Target: an NTF2 fold domain-containing protein from Mucilaginibacter, with the sequence MPANEVKAYVTAGLNGQKQYPRKYPVSPIKITDEKSFVKAAEAALFPVYGEKKIKAERPYTVGNADCYWLMTGHLWSDLGGVFYIMINAKTGQVIYLTHGK

Starting binder: SEERREQRRVRRAAIEALLEVARELKGSASQARRHRQLFWLLIVKRADGPGDDDEDEDSRALRRRTRKMSPAEFKEFLIRHLEALLAEDDADDD

Co-folded model of the target and the binder:
Amino acid sequence: MPANEVKAYVTAGLNGQKQYPRKYPVSPIKITDEKSFVKAAEAALFPVYGEKKIKAERPYTVGNADCYWLMTGHLWSDLGGVFYIMINAKTGQVIYLTHGK
Amino acid sequence: SEERREQRRVRRAAIEALLEVARELKGSASQARRHRQLFWLLIVKRADGPGDDDEDEDSRALRRRTRKMSPAEFKEFLIRHLEALLAEDDADDD
Repeated sequence: MPANEVKAYVTAGLNGQKQYPRKYPVSPIKITDEKSFVKAAEAALFPVYGEKKIKAERPYTVGNADCYWLMTGHLWSDLGGVFYIMINAKTGQVIYLTHGK
Repeated sequence: SEERREQRRVRRAAIEALLEVARELKGSASQARRHRQLFWLLIVKRADGPGDDDEDEDSRALRRRTRKMSPAEFKEFLIRHLEALLAEDDADDD
């Protein structure tokens, strides 16, 4: 993901948390690279949206800036939407989590 | 209130970041898809938890309009819409 797009996705996640605050879990999985981040992201997404639904949105798009790691699904059709998740890897705190319609 | 001002500041920062990206779009289908997702994430209010769907009518209409646009149409709309949102935010400042 290009650096300017990563910045926009991070600010969108921070905006989402500010506009629609919710209590999100803290990831027990230590995030040190893309692979560990994907595991942490799926573990947070699966209980909320279902494993089948989230895996159907592969291949994932991953971005990272500083402590923020974010992931979005792939939109296979013109209908519906995809997931978005952002985690602060320093604390493990899920910052924002949503799915489009 | 101070919380409301912070909400506006954070939203404005997100709009500015998306506008910067939008001005660099080349009009490819893949770029348009990603920026459509960002626009919907930023602008379209969502019910995103179990058992709640309270997206307002303006947001639904906007999603329907933008979903039908070609990549070139979406780029032009995106720049114009975001500039309008920034102008409205400026006008609301005290």

All structures and outcomes here are computed, and none has been confirmed by experiment.

## Variant 1

The binder mutations are E to K at position 6 and E to T at position 20, in helix 1, and Q to E at position 37, in helix 2. E6 rests against target K18, E20 grazes target K7, and Q37 contacts target V82.

Per the model, this set probably impairs recognition severely, so the starting binder remains the reference. E37 still meets V82, but K6 and T20 hold no stable contact. Removing two acidic side chains near target lysines may spoil the charge match.

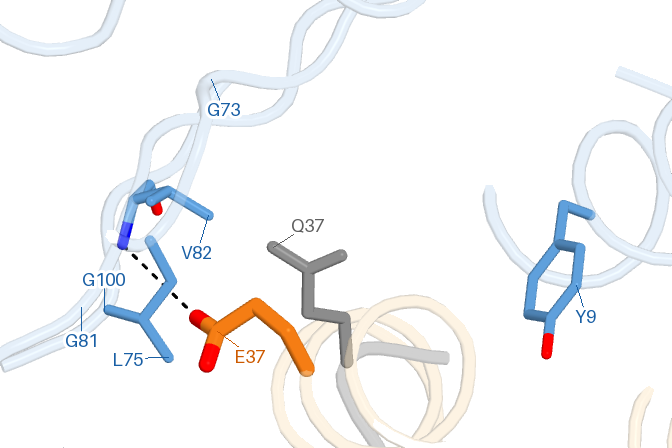
Q to E at position 37 near target Y9, L75 and V82, with the old side chain gray, the new one orange and target residues blue. Here and below, any dashes link polar atoms that lie close in one sampled model; only those that persist from model to model count as bonds in the text.

## Variant 2

This variant has A to E at position 17, in helix 1, and K to L at position 45, in a loop. A17 sits against target A8 and T11, and K45 against target Y20.

Our calculations indicate that the pair strongly disfavors complex formation, and it is dropped. No reliable binding arrangement emerges. A charged glutamate may fit poorly where alanine lies close to the target, though L45 could also be responsible.

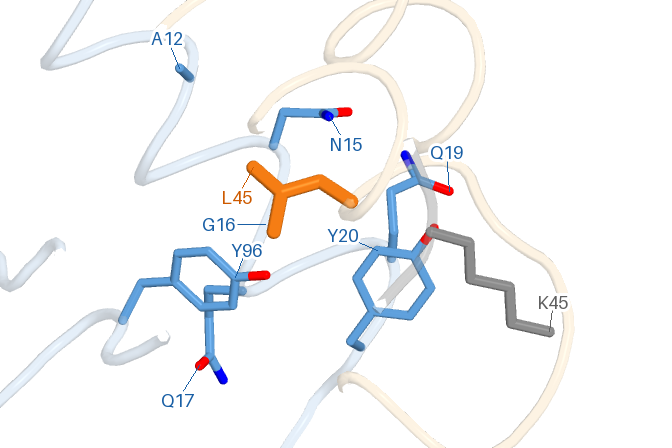
K to L at position 45, overlaid on the earlier pose, near target Q19, Y20 and Y96.

## Variant 3

The mutations are A to Q at position 14, in helix 1, and R to S at loop position 46. A14 nestles against target T11 and N15, while R46 has no lasting contact.

The predicted interface is much worse than that of the reference, which stays. The model cannot place this binder with confidence. Since only A14 had a steady contact, crowding of the target helix by glutamine is the likelier cause.

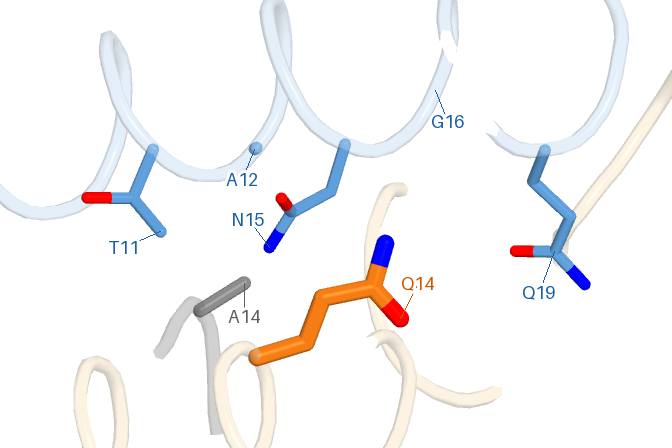
A to Q at position 14, near target T11, A12 and N15.

## Variant 4

Here the binder takes L to M at position 41, in helix 2, and R to K at position 46. L41 contacts target A12, Y84 and Y96, and R46 has no regular partner.

With both in the sequence, affinity is predicted to be higher, and this variant becomes the reference. M41 keeps the same three partners, and its flexible, nonpolar chain may settle better among them. K46 now lies against target Y20 and forms a backbone hydrogen bond with it, despite the like charge of target R22 nearby. Either mutation could supply the gain.

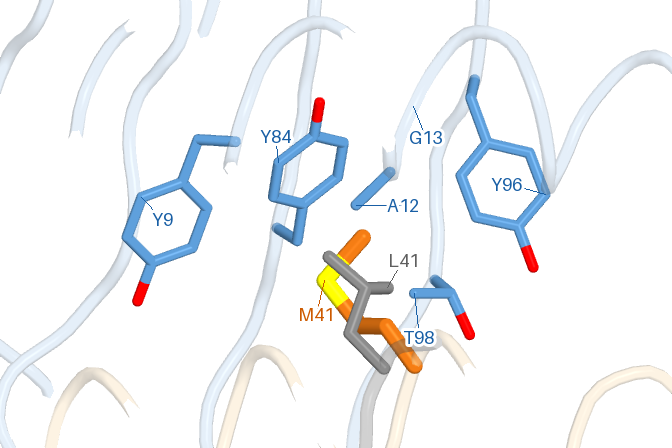
L to M at position 41, near target A12, Y84 and Y96.

## Variant 5

This variant combines R to E at position 34, M to F at position 41 and E to A at loop position 55. In helix 2, R34 forms a salt bridge with target E5 and both packs and bonds with target Y9. M41 contacts target A12, Y84 and Y96, and E55 touches target K101.

According to the model, the combination probably weakens recognition greatly, and it is discarded. E34 faces E5 with the same charge, likely turning attraction into repulsion. F41 trades A12 and Y96 for target T98, and A55 loses K101.

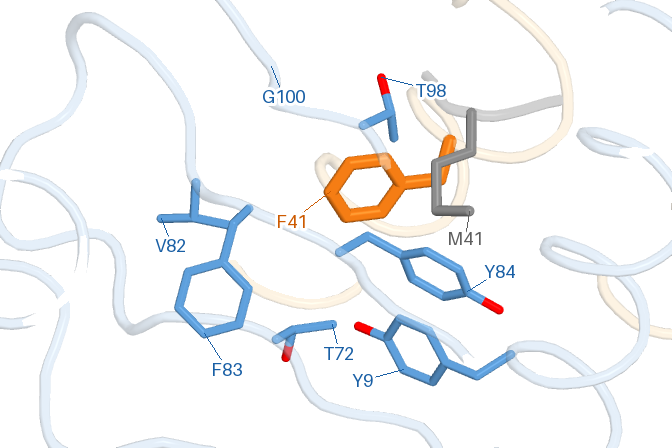
M to F at position 41, near target Y9, Y84 and T98.

## Variant 6

The mutations are V to A at position 21, in helix 1, and D to A at loop position 48. V21 touches target N4 and E5. D48 has no stable contact in the current reference.

The calculations indicate that this pair favors complex formation, making it the new reference. A21 keeps only N4, A48 makes no steady contact, and binder A17 gains target K7. A smaller residue at 21 may let helix 1 sit closer, although the two mutations are not tested separately.

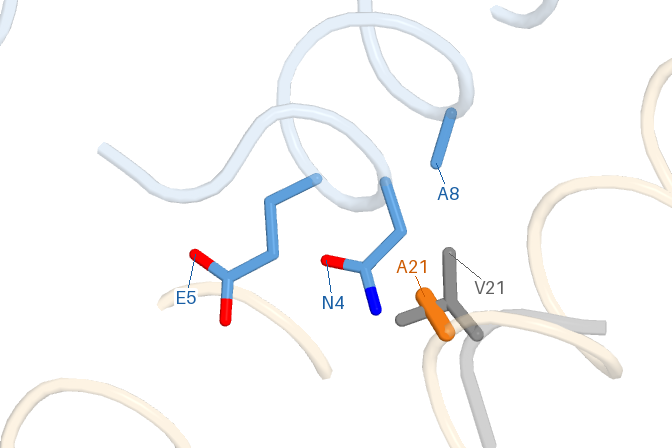
V to A at position 21, near target N4, E5 and A8.

## Variant 7

The binder receives A to R at position 21, V to I at loop position 44 and A to D at position 91, in helix 4. A21 touches target N4, V44 makes a backbone hydrogen bond with target Y20, and A91 has no steady partner.

The modelled interface is far poorer, so the reference is kept. R21 still meets N4, while I44 and D91 have no lasting contacts. Despite some new contacts elsewhere, binder A17 and E20 both lose target K7, the latter giving up a salt bridge. The long, positive arginine may unsettle this end of helix 1.

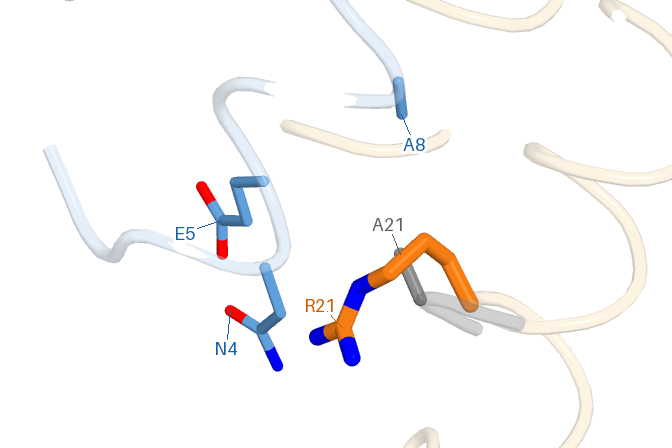
A to R at position 21, near target N4, E5 and A8.

## Variant 8

This variant has H to I at position 35, in helix 2, and K to R at position 46. H35 hydrogen-bonds to target E5, and K46 has a backbone hydrogen bond with target Y20.

Once these are in place, affinity is expected to be lower, and neither is kept. I35 touches E5, but its nonpolar side chain cannot hydrogen-bond. R46 leaves Y20 and only brushes target T98 and H99 to K101. Binder Q37 also loses its bond to target Y9, so several lost polar contacts may share the cost.

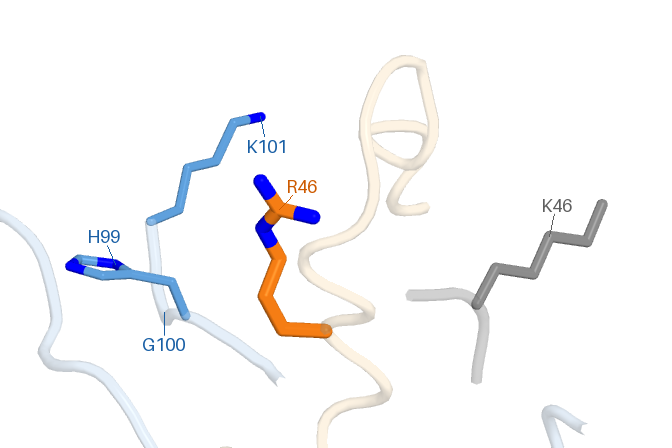
K to R at position 46 near target H99, G100 and K101, with the old binder overlaid on the new pose.

## Variant 9

Two adjacent loop residues change, with P to I at position 50 and G to R at position 51. P50 lies against target R22, V48 and L97, and G51 skims target V48 and Y49.

Per the model, the pair probably harms recognition badly, and the reference stands. The binder adopts a different pose, with I50 lacking stable contacts and R51 packing and hydrogen-bonding with target Y20. Proline and glycine have unusual backbone preferences, so replacing both may reshape the loop.

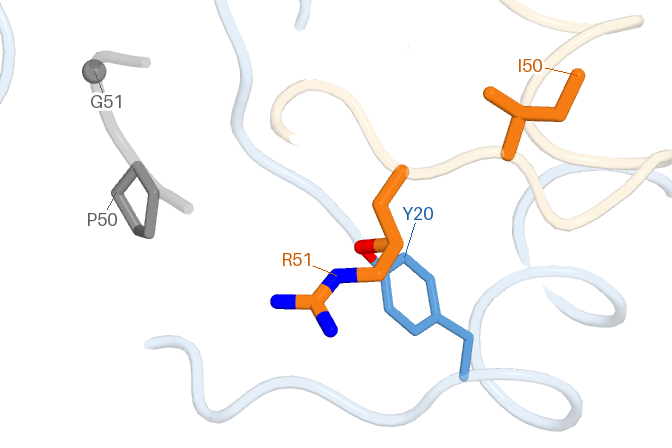
P to I at position 50 and G to R at position 51 near target Y20, with the old binder overlaid on the new pose.

## Variant 10

The mutations are R to M at position 33 and L to Y at position 42, in helix 2, and R to H at position 67, in helix 3. R33 lightly touches target H74 and L75, and L42 grazes target N15. R67 hydrogen-bonds to the backbone of target G80.

Our calculations indicate that complex formation is heavily disfavored, so the set is dropped. The pose shifts, M33 and Y42 hold no contacts, and H67 rests on target D78. Histidine may be too short to replace arginine's bond, but the contacts do not single out a cause.

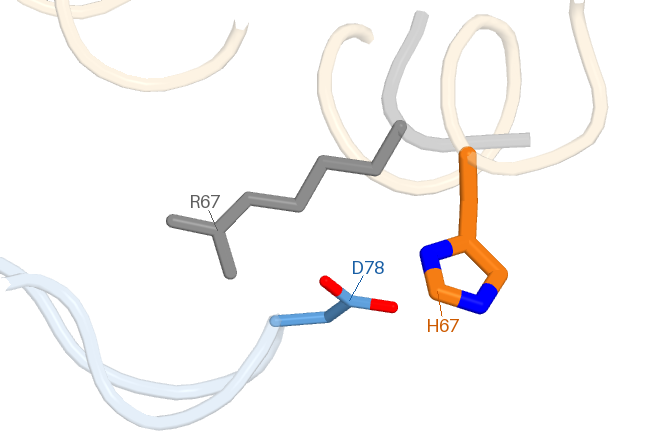
R to H at position 67 near target D78, with the old binder overlaid on the new pose.

## Variant 11

This variant carries R to Y at position 11, in helix 1, Q to K at position 37, and R to K at position 63, in helix 3. R11 forms a backbone hydrogen bond with target N15. Q37 bonds to target Y9 and the backbone of target F83, and R63 to the backbone of target K101.

The interface is predicted to be much worse, leaving the reference unchanged. No dependable pose is found. Glutamine both donates and accepts hydrogen bonds while lysine only donates, which may matter at 37, though all three mutations alter bonded residues.

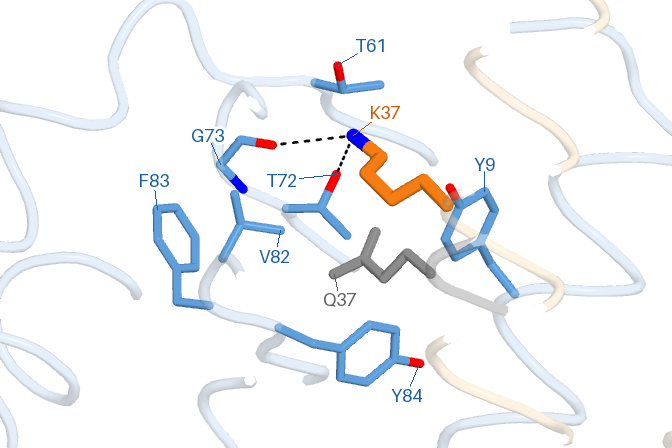
Q to K at position 37, near target Y9, T72 and F83.

## Variant 12

The mutations are R to S at position 11 and K to R at position 45. R11 and K45 make backbone hydrogen bonds with target N15 and Y20, respectively.

With this pair, predicted affinity falls sharply, and the variant is set aside. Its placement on the target is uncertain. Backbone bonds need no particular side chain, so the old contacts do not explain the result.

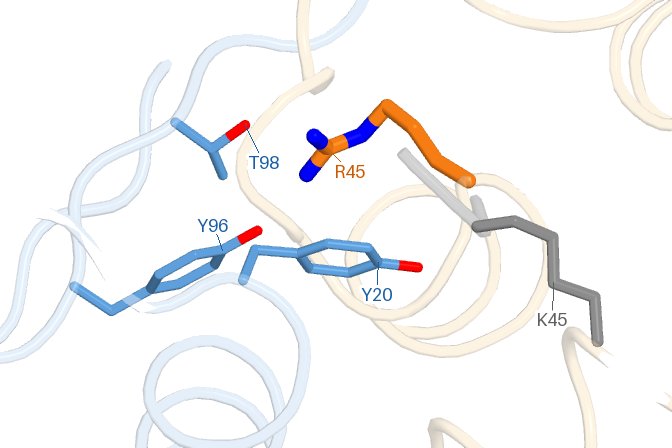
K to R at position 45, overlaid on the earlier pose, near target Y20, Y96 and T98.

## Variant 13

The binder takes M to Y at position 41 and, in the loop, P to Y at position 50 and D to E at position 53. M41 contacts target A12, Y84 and Y96, and P50 meets target R22, V48 and L97. D53 touches target K101 and has a backbone bond with it.

The model suggests that recognition is greatly impaired, so none is kept. There is no credible pose to inspect. As with F41, a rigid ring may fit poorly at 41, though losing P50 is another candidate.

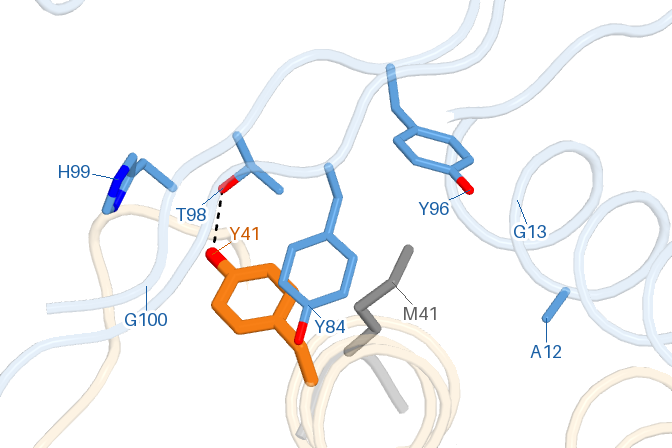
M to Y at position 41, near target A12, Y84 and Y96.

## Variant 14

Both mutations lie in helix 1: L to W at position 18 and A to G at position 21. L18 just reaches target A8, and A21 touches target N4.

The calculations weigh strongly against complex formation, and the reference holds. The binder finds no well-defined position. Tryptophan may crowd the target helix, while glycine may loosen the binder's own helix.

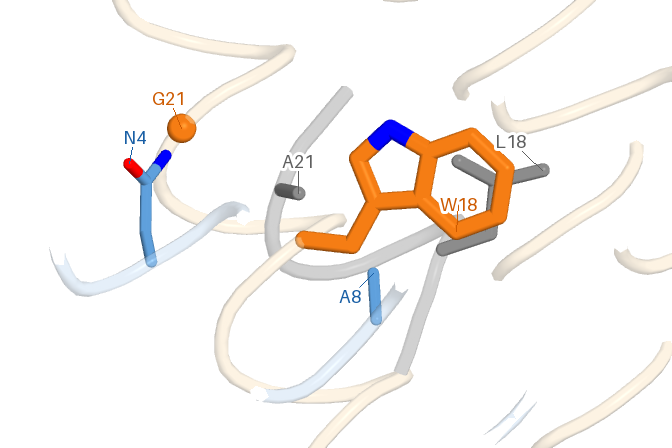
L to W at position 18 and A to G at position 21, near target N4 and A8.

## Variant 15

This variant has K to A at position 45 and K to R at position 46. Both loop lysines form backbone hydrogen bonds with target Y20.

The predicted interface is far worse than that of the reference, and the pair is dropped. No trustworthy pose results. R46 also appears in variant 8, which suggests that lysine suits this position better, but neither variant isolates it.

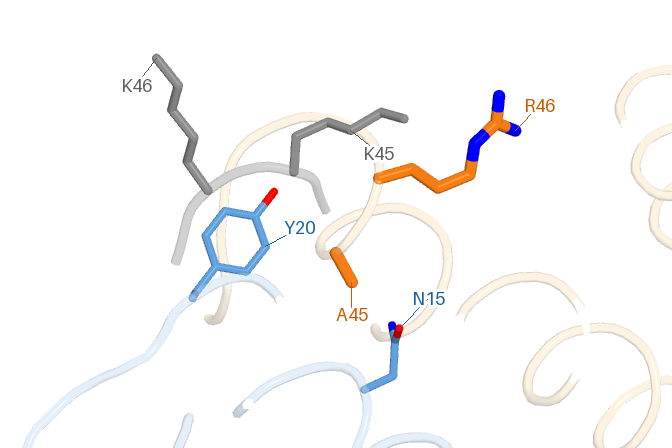
K to A at position 45 and K to R at position 46, near target N15 and Y20.

## Variant 16

The mutations are Q to R at position 7, in helix 1, V to S at position 44 and K to P at position 45. Q7 lies against target K18 and has a backbone hydrogen bond with target Q19. V44 and K45 each have one with target Y20.

With all three in the sequence, affinity is expected to be higher, and this variant becomes the reference. R7 keeps the same contacts, and S44 has no steady partner. P45 packs against Q19 and makes a backbone bond with target Y96, while binder P50 gains target Y49. The backbone bonds to Y20, including that of K46, disappear, so they seem dispensable. Proline may hold the loop in a useful shape that leucine, arginine and alanine do not, though the credit cannot be divided.

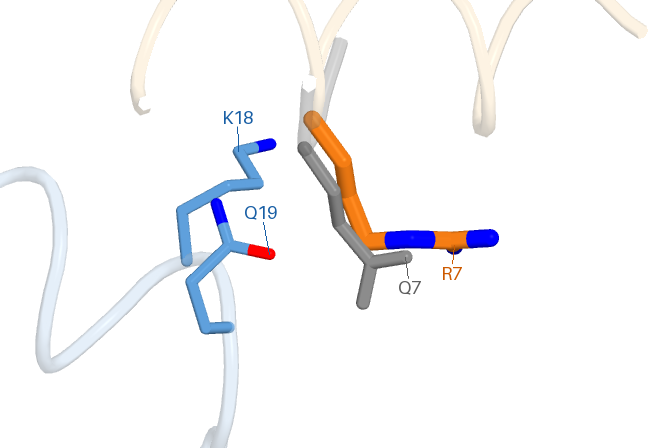
Q to R at position 7, near target K18 and Q19.

## What the target wants

The best design overall is variant 16, which also carries the mutations of variants 4 and 6. It is predicted to bind far better than the starting binder, with a confidently modelled interface.

Final binder: SEERRERRRVRRAAIEALLEAARELKGSASQARRHRQLFWMLISPKAAGPGDDDEDEDSRALRRRTRKMSPAEFKEFLIRHLEALLAEDDADDD

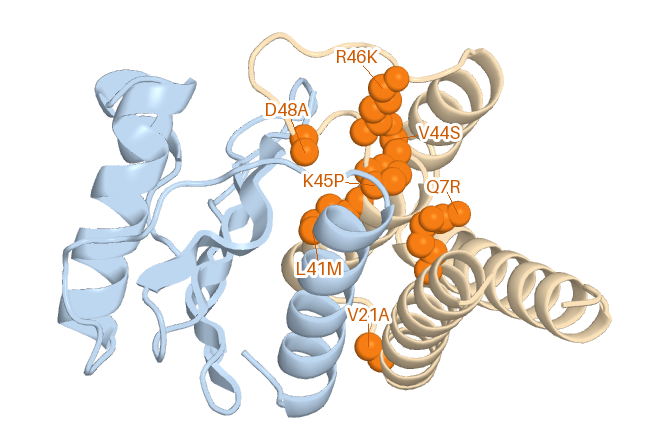
The final complex, with the target pale blue, the binder pale orange and side chains that differ from the start as orange spheres.

Every variant changes several residues, so preferences at single positions are inferences. In binder helix 1, the predictions favor alanine at 14, 17 and 21, close against the target helix from N4 to N15. They also favor keeping acidic E6 and E20 beside target K18 and K7, and R11 at target N15.

In helix 2, they favor positive R34 opposite target E5 and the hydrogen-bonding Q37 at target Y9, T72 and the F83 backbone. Flexible, nonpolar M41 suits the patch formed by target A12, Y84, Y96 and T98, with binder L38 and W40 packing nearby.

In the loop, they favor P45 at target Q19 and Y96, K46 against target Y20, and the P50–G51 pair beside target V48 and Y49. Acidic D52 and D53 form salt bridges with target R22 and K101.

The predictions argue against bulky residues on the alanine face of helix 1, glycine at 21, aromatic rings at 41, arginine at 46 and charge reversals at 6 or 34.